The target is PspAA, a PspA-associated protein from Acidiphilium. The sequence used here may be a single domain of it.

Target sequence: MIIRIMGHGQINLADDFAADLTDIDNTLIQAVNADDATRFTAALERLHEIIGQHGKALPAGYLGSSGMIVPEPGTTLDEAHRMLAHGDLSLPGTEGASR

The site spans strand residues such as R4, Q10, I69 and V70, loop residues including M6 and L58 through S66, and a helix carrying E79, R82 and M83. It mixes greasy side chains with charges and loop backbone.

The binder is a 91-residue minibinder. Starting sequence: MSKREEAKEIVDKLMEEYKDEIPEFIKIINSMNLSPEEKRELVRELVEFLFDKIYDYFKSGNFPKTFSFFIIYAILDDLITKELQKIALSQ

Folding the sequences together gives this model.
């Protein structure tokens, strides 16, 4: 899957990690909804740990859209609130699951 | 109006801001004696430059209060990448 990291660019992550990313995405959304900065920061760090350990560079001429867009390392809960405003609290690729 | 229409206005504003530079950059790339892959590499650098400008825009606090940052960034990712793919891959 192709992931864009805000402020950093695109990486390729094996689809085997899709469940882990979905679980972390749900945790990030729940932390934003609960206004839980500690939980948000921990989940974001875990996300970037997986990306850093298992992400692969794309070819230099890669011209493709991302299937998922994630905050850069160090994104705060306040920034995340602005990113997820109006109750549409999913990352790209999960938008249709919103209630 | 819609989130996609608002994202398109940002893309249009970005393209207008660089309206002289982007076409000239593409013209220069197309005039160079480069392989199609090398041309795609230069277009990718332009894509990443535009995303850095969008990111700087949002970090500077100029973010419209009616926009979700993730949703707008995802729409911009799709719009910018597809437009530059068409330009880079057309003859």
């Amino acid at each position: 899957m192709i992931i864009r990291i805000m402020g950093h660019g695109q990486i390729n992550l094996a689809d085997d990690f899709a469940a882990d990313l979905t679980d972390i995405d749900n945790t990030l959304i729940q932390a934003v909804n609960a206004d839980d900065a500690t939980r948000f920061t921990a989940a974001l760090e875990r996300l970037h740990e997986i990306i850093g350990q298992h992400g692969k560079a794309l070819p230099a001429g890669y011209l493709g859209s991302s299937g998922m867009i994630v905050p850069e390392p160090g994104t705060t809960l306040d920034e995340a609130h602005r990113m997820l405003a109006h109750g549409d609290l999913s990352l790209p690729g999960t938008e249709g699951a919103s209630r | 109006m819609s989130k996609r229409e608002e994202a398109k206005e940002i893309v249009d504003k970005l393209m207008e801001e660089y309206k002289d530079e982007i076409p000239e950059f593409i013209k220069i790339i197309n005039s160079m004696n480069l392989s199609p892959e090398e041309k795609r590499e230069l277009v990718r650098e332009l894509v990443e430059f535009l995303f850095d400008k969008i990111y700087d825009y949002f970090k500077s606090g100029n973010f419209p209060k009616t926009f979700s940052f993730f949703i707008i960034y995802a729409i911009l990712d799709d719009l910018i990448t597809k437009e530059l793919q068409k330009i880079a891959l057309s003859q």

Every structure and binding change below is a computer prediction, not an observation. Each mutant is compared with the parent, the best design so far. The starting design cannot be placed on the target with confidence.

## Mutant 1: R44Y+Y55D+F70Y

Which way does predicted affinity move with R44Y+Y55D+F70Y?

Result: Downward. Binder helix 2 trades a positive charge for a ring and a ring for a negative charge, while helix 3 gains a hydroxyl. Neither design docks reliably, so contacts cannot explain the drop.

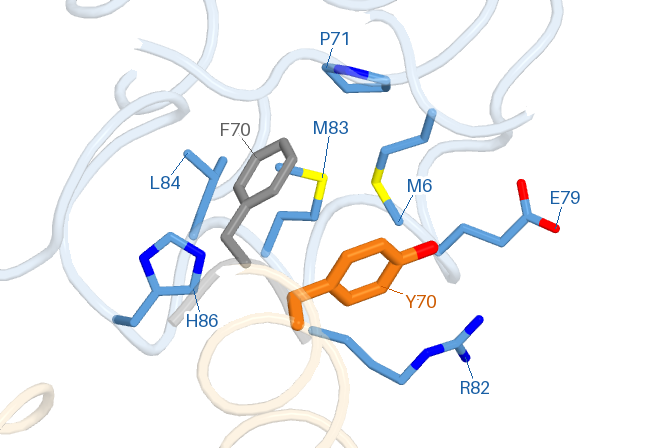
F70Y near target M6, M83 and L84, with the old side chain gray, the new one orange and target residues blue. In every panel, a dashed line is a polar contact in that particular model; the text counts only contacts that most of the models share.

## Mutant 2: R44K+D77E

True or false: with R44K+D77E, the binder is predicted to bind less well than the parent.

Result: True. Both swaps, in helices 2 and 3, keep their charge but alter its shape or reach. The placement stays uncertain, leaving no contacts to interpret, and we keep the starting design.

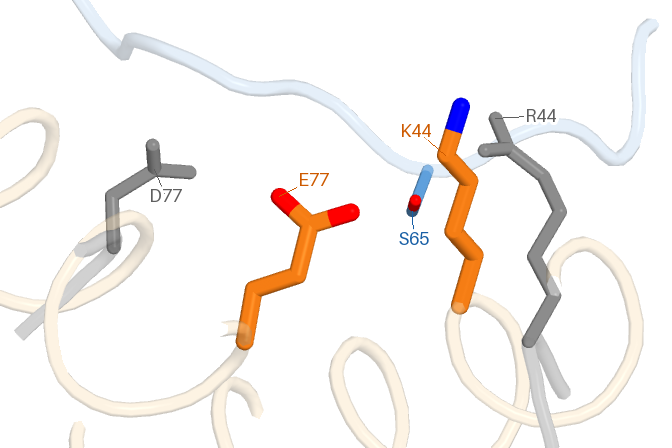
R44K+D77E with target S65, the old binder laid onto the new pose.

## Mutant 3: R40A+K65P+F69E

Would R40A+K65P+F69E be a gain or a loss for binding?

Result: A predicted gain, and a new parent. The binder now settles into a credible position. Its small A40, in helix 2, rests against target G61 and L63, and E69, in helix 3, forms a salt bridge with target R82. P65 makes no lasting contact, though proline may stiffen its loop. The three share the credit.

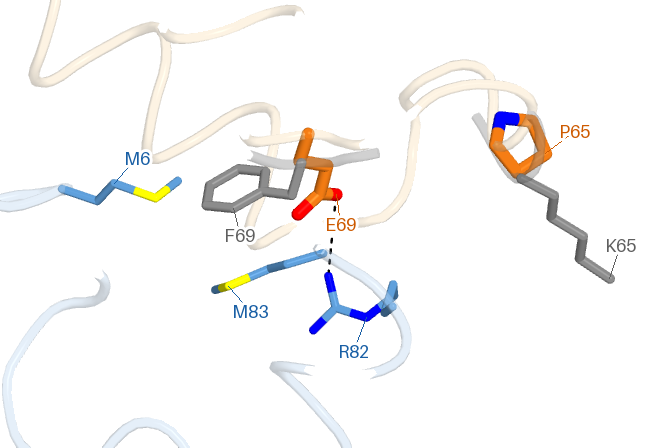
F69E and K65P, with target M6, R82 and M83.

## Mutant 4: F70I+Y73T

Does F70I+Y73T sacrifice binding strength?

Result: No, predicted strength improves greatly, and both mutations carry forward. In helix 3, F70 lay against target I69, V70, M83, L89 and L91. I70 gives up L91 but adds M6, L84 and a backbone-to-backbone hydrogen bond with M83. Y73 touched target R4 and M6, whereas T73 meets I69.

Elsewhere, binder K59 gains a salt bridge to target E79, and binder F63 and E69 reach target R82 and M83, respectively, while binder E41 leaves G61. Smaller, branched side chains may let the helix sit closer.

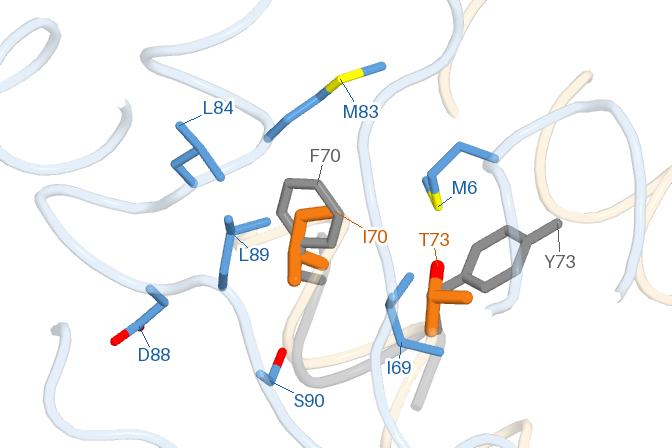
F70I+Y73T, with target residues including M6, I69, M83 and L84.

## Mutant 5: R44K+E48D

Suppose a colleague expects R44K+E48D to bind more poorly than the parent. Does the prediction agree?

Result: Yes, by a wide margin. In the parent's helix 2, R44 hydrogen-bonds to target Q10 and the Y62 backbone while lying along A60, G61 and Y62. E48 forms a salt bridge with target R4. The mutant no longer docks reliably. Lysine lacks arginine's broad hydrogen-bonding head and aspartate is shorter than glutamate, so charge alone seems insufficient at one or both positions.

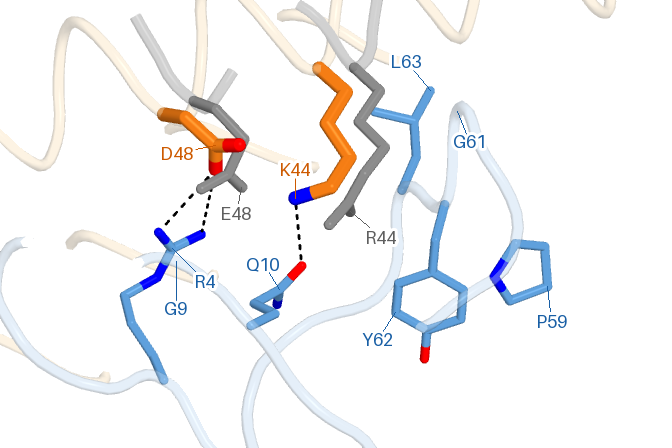
R44K+E48D, with target residues including R4, Q10, G61 and Y62.

## Mutant 6: I70F+D77E

What happens to binding in the I70F+D77E mutant?

Result: It likely falls sharply. The restored F70 reaches target P71 and L91 but loses L84 and the backbone bond to M83. E77 keeps D77's salt bridge to target R4 and hydrogen bonds to S66, losing only I69. Binder K59 and F63 also let go of target E79 and R82. The ring may be prying this end open, though the pair does not isolate it.

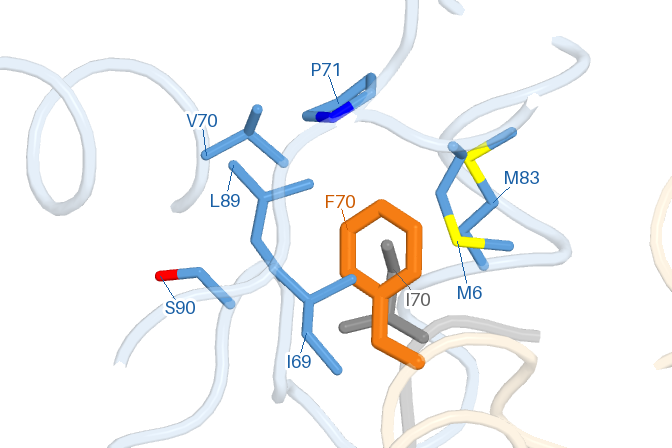
I70F, with target residues including M6, I69, V70, P71 and M83.

## Mutant 7: A40L+V43I+I71Y

In which direction does A40L+V43I+I71Y move the modelled affinity?

Result: Steeply downward. In helix 2, L40 still touches target G61 and L63, and I43 still touches L63, so their added bulk finds no new partners. In helix 3, Y71 loses I71's contact with target D88.

Binder D78 gains a hydrogen bond to target S65, but the K59 salt bridge to E79, the F63 contact with R82 and the I70 backbone bond to M83 all disappear. The larger residues may shift the binder.

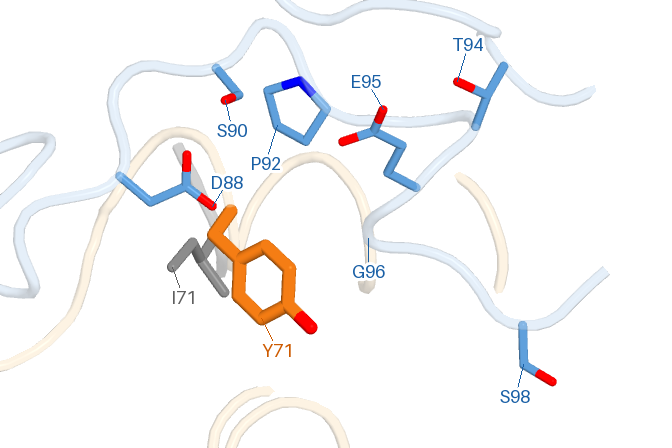
I71Y, with target residues including D88, S90 and P92.

## Mutant 8: V47L+F58Y

True or false: V47L+F58Y leaves the binder with weaker predicted binding than the parent.

Result: True, much weaker. Both sit in helix 2. V47 only grazes target R4, and L47 also brushes Q10 and L63. Y58 lies against target M6, as F58 did. Binder D78 again bonds to target S65, while binder A40 loses L63 and F63 loses R82. These modest changes do not readily explain so large a fall.

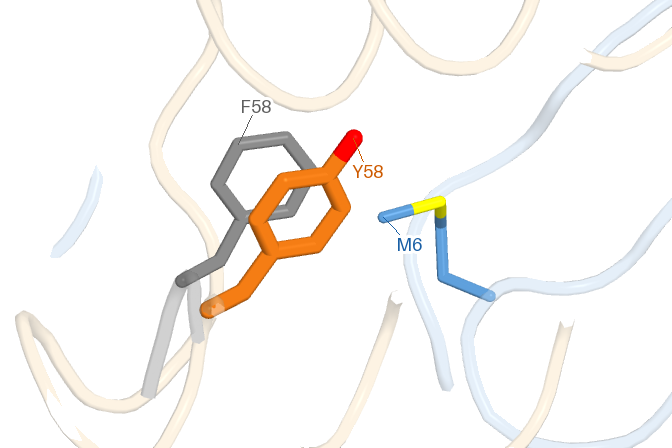
F58Y beside target M6.

## Mutant 9: E48D+Y55I

Is E48D+Y55I a gain or a loss at this interface?

Result: A large predicted loss, with no dependable placement. Besides shortening the partner of target R4, it removes a busy helix 2 residue: Y55 lies against target M6, G7, E72 and M83 and hydrogen-bonds to E72. Isoleucine offers neither the flat ring nor the hydroxyl. Either mutation could be responsible.

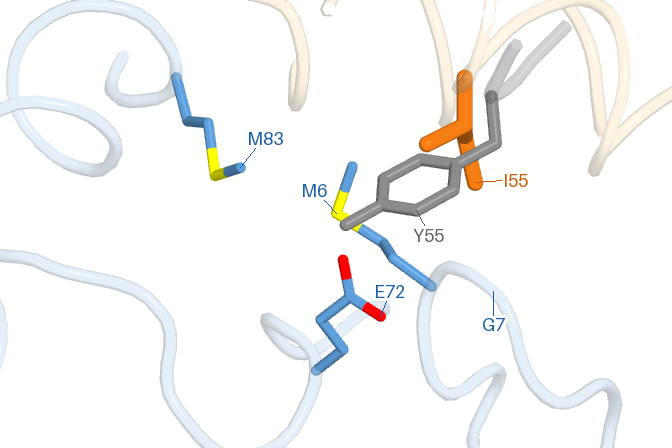
Y55I, with target M6, G7, E72 and M83.

## Mutant 10: E41V+A88V

Does E41V+A88V cost any binding strength?

Result: No, predicted strength rises, making this the new parent. V41, in helix 2, touches target A60 just as E41 did. V88, in helix 3, skims target L63 as lightly as A88. Binder A40 and F63 even lose their contacts with target L63 and R82. Valine may suit the nonpolar A60 better than a charge does, but the contacts leave the gain unexplained.

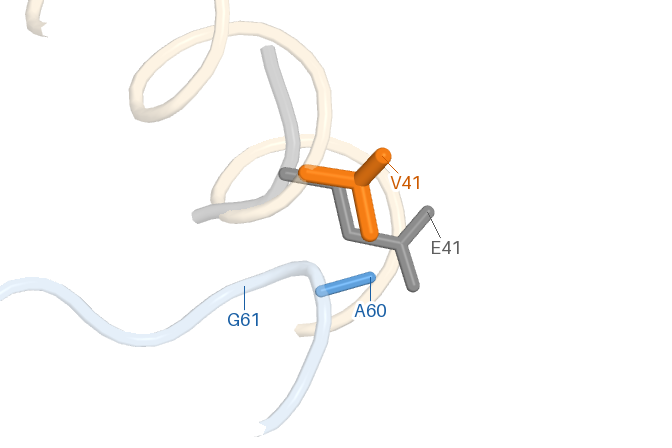
E41V, with target A60 and G61.

## Mutant 11: D77E+T81I

A colleague thinks D77E+T81I will bind more poorly than the parent. Is that what the calculation says?

Result: No, it is predicted to bind more strongly, and becomes the parent. In helix 3, E77 keeps the salt bridge to target R4, the contact with S65 and the hydrogen bonds to S66's side chain and backbone. It leaves I69 and now also lies against R4. I81 covers target L63 and G64 as T81 did, with a greasier side chain that plausibly suits the leucine. Binder S68 gains target L84, while R44 loses A60.

D77E also appears in mutants 2 and 6, so its companions or the parent evidently matter.

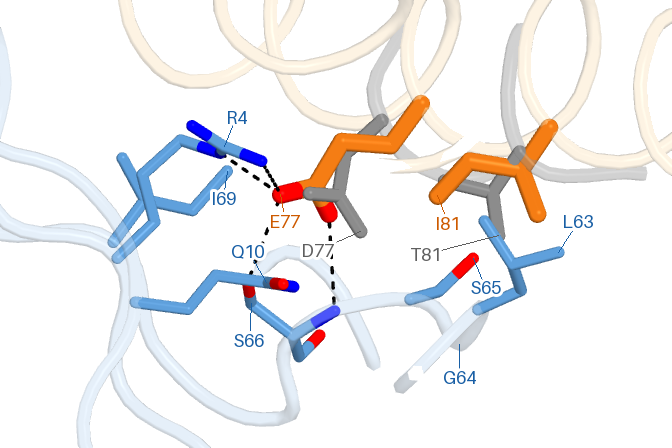
D77E+T81I, with target residues including R4, L63, G64, S65 and S66.

## Mutant 12: E48P+F58S+I70V

What becomes of binding with E48P+F58S+I70V?

Result: It likely drops a long way, and the docking turns unreliable. Proline removes E48's salt bridge to target R4 and may kink helix 2. Serine takes away the ring that F58 holds against target M6. Valine trims I70, which in this parent meets target I69, V70, P71 and M83. Any of these could contribute.

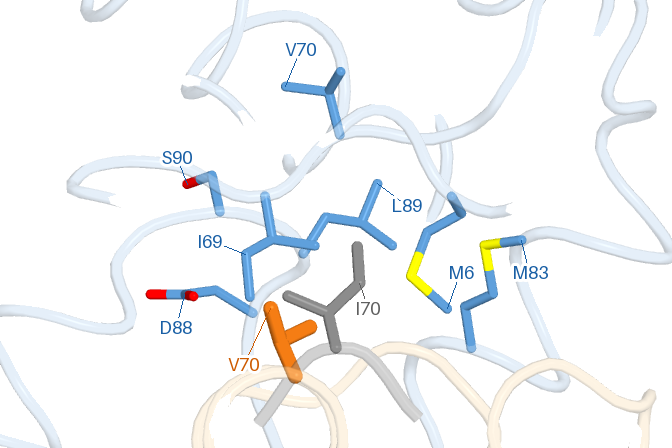
I70V, laid onto the earlier design's pose, with target residues including I69, V70 and M83.

## Mutant 13: E48D+Y55I

On the current parent, which way does E48D+Y55I move predicted affinity?

Result: Far downward, as in mutant 9. Binder E48 still pairs with target R4 in this parent, and Y55 still bonds to E72 beside M6, G7 and M83. Replacing both again leaves the placement uncertain, so the intervening gains do not appear to compensate.

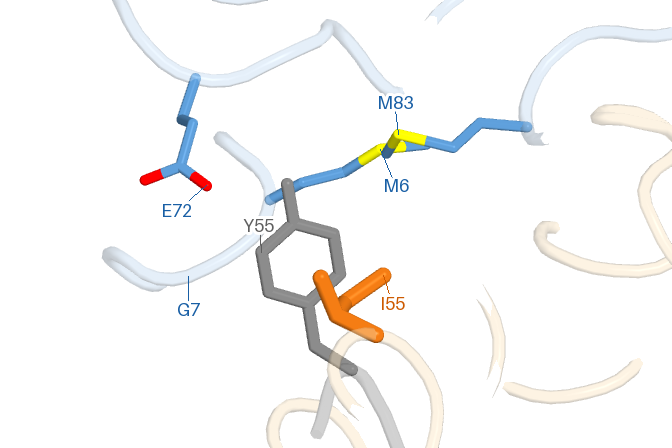
Y55I among target M6, G7, E72 and M83.

## Mutant 14: T66Q+E77Y+I81Q

True or false: T66Q+E77Y+I81Q is expected to bind less well than the parent.

Result: True, far less well, and it finds no convincing position. The binder's loop residue T66 has no stable target contact, so the helix 3 changes are likelier causes. Tyrosine cannot replace E77's salt bridge to target R4 and may disturb the bonds to S66. Glutamine puts a long polar side chain where I81 meets target L63 and G64.

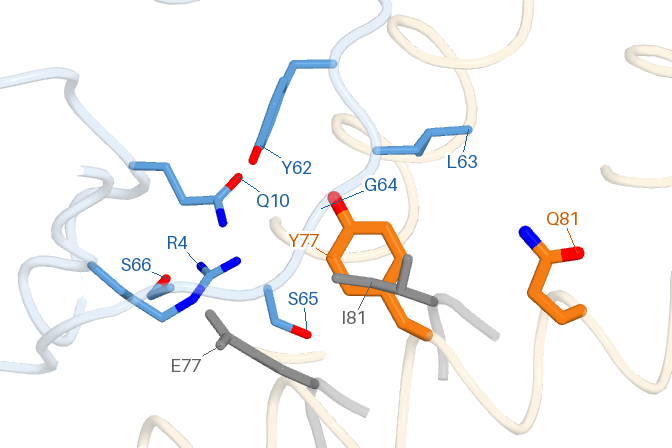
E77Y+I81Q, laid onto the earlier design's pose, with target residues including R4, L63, G64 and S66.

## Mutant 15: F51R+E69L

Would binding gain or lose from F51R+E69L?

Result: It is predicted to lose heavily, with no trustworthy docking. F51, in helix 2, lies against target R4, so an arginine there may be repelled. The parent's E69 rests on target R82 and M83 and bonds backbone to backbone with M83. Leucine could in principle keep that bond, but gives up a negative charge near R82.

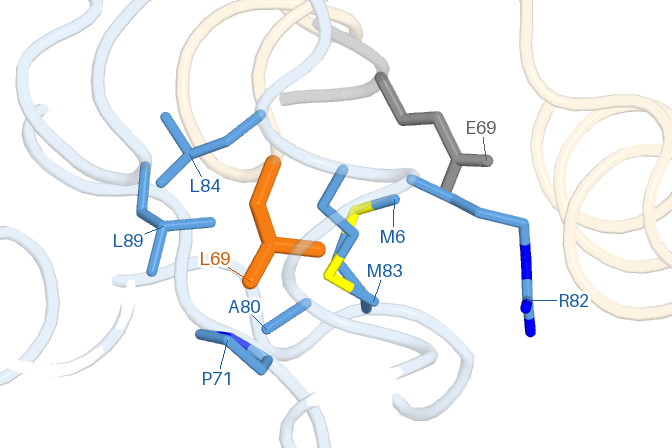
E69L, laid onto the earlier design's pose, with target residues including R82, M83 and L84.

## Mutant 16: F58I+A74S+Q85K

Is binding strength sacrificed with F58I+A74S+Q85K?

Result: Yes, predicted strength falls sharply. I58 loses F58's hold on target M6. In helix 3, A74 only grazes target I69 and P92, whereas S74 sits against P92. K85 keeps Q85's contact and backbone hydrogen bond with target L63. New hydrogen bonds, from binder E77 to target Q10 and from D78 to S65, do not make up the difference. Losing M6 is a plausible cause, but is not isolated.

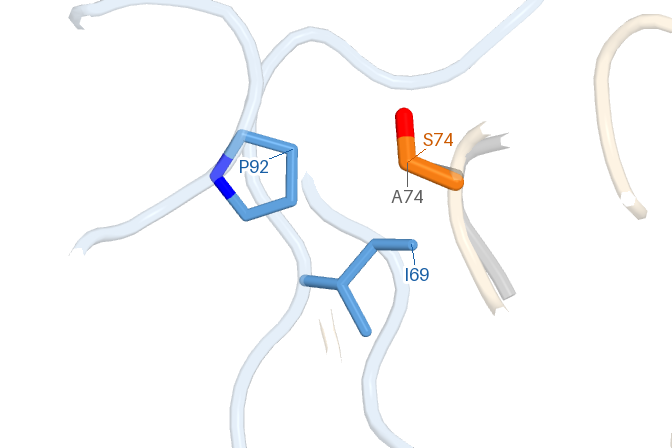
A74S, with target I69 and P92.

## What this target wants

The best design is mutant 11, which has a confidently modelled interface and far better predicted binding than the start. It carries R40A+E41V+K65P+F69E+F70I+Y73T+D77E+T81I+A88V.

Final sequence: MSKREEAKEIVDKLMEEYKDEIPEFIKIINSMNLSPEEKAVLVRELVEFLFDKIYDYFKSGNFPPTFSEIIITAILEDLIIKELQKIVLSQ

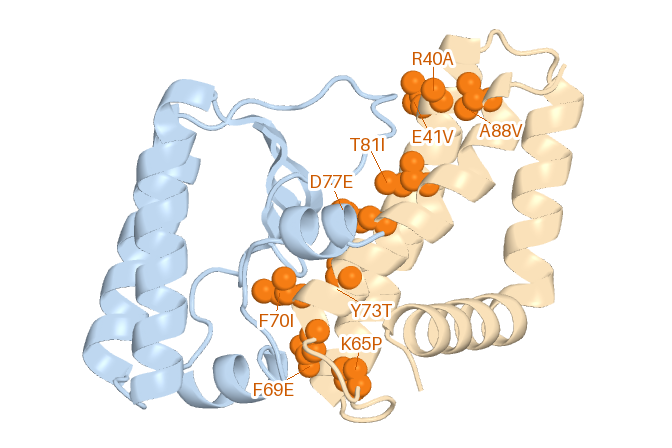
The final complex, target pale blue and binder pale orange, with side chains that differ from the start as orange spheres.

Every mutant combines mutations, so preferences at single positions are inferences. Around target R4, the predictions favor acids at binder positions 48 and 77, with the ring of F51 alongside. Glutamate looks safest at 48, while 77 accommodates either acid. They also favor binder R44 for hydrogen bonds to target Q10 and the Y62 backbone, and a positive K59 facing target E72 and E79.

Around target M6 and M83, the favored binder has aromatic Y55 and F58, compact, branched I70 and T73, and E69 beside target R82, its backbone bonded to M83. Along the target's A60 to G64 loop, it has nonpolar A40, V41, V43 and I81, with Q85 bonding to the L63 backbone.

The predictions argue against large rings at binder positions 70 and 73, extra bulk at 40, 43 and 71, and a positive charge facing target R4. They also counsel caution with conservative-looking swaps such as R44K, E48D and F58Y, since shape and reach appear to matter here alongside charge.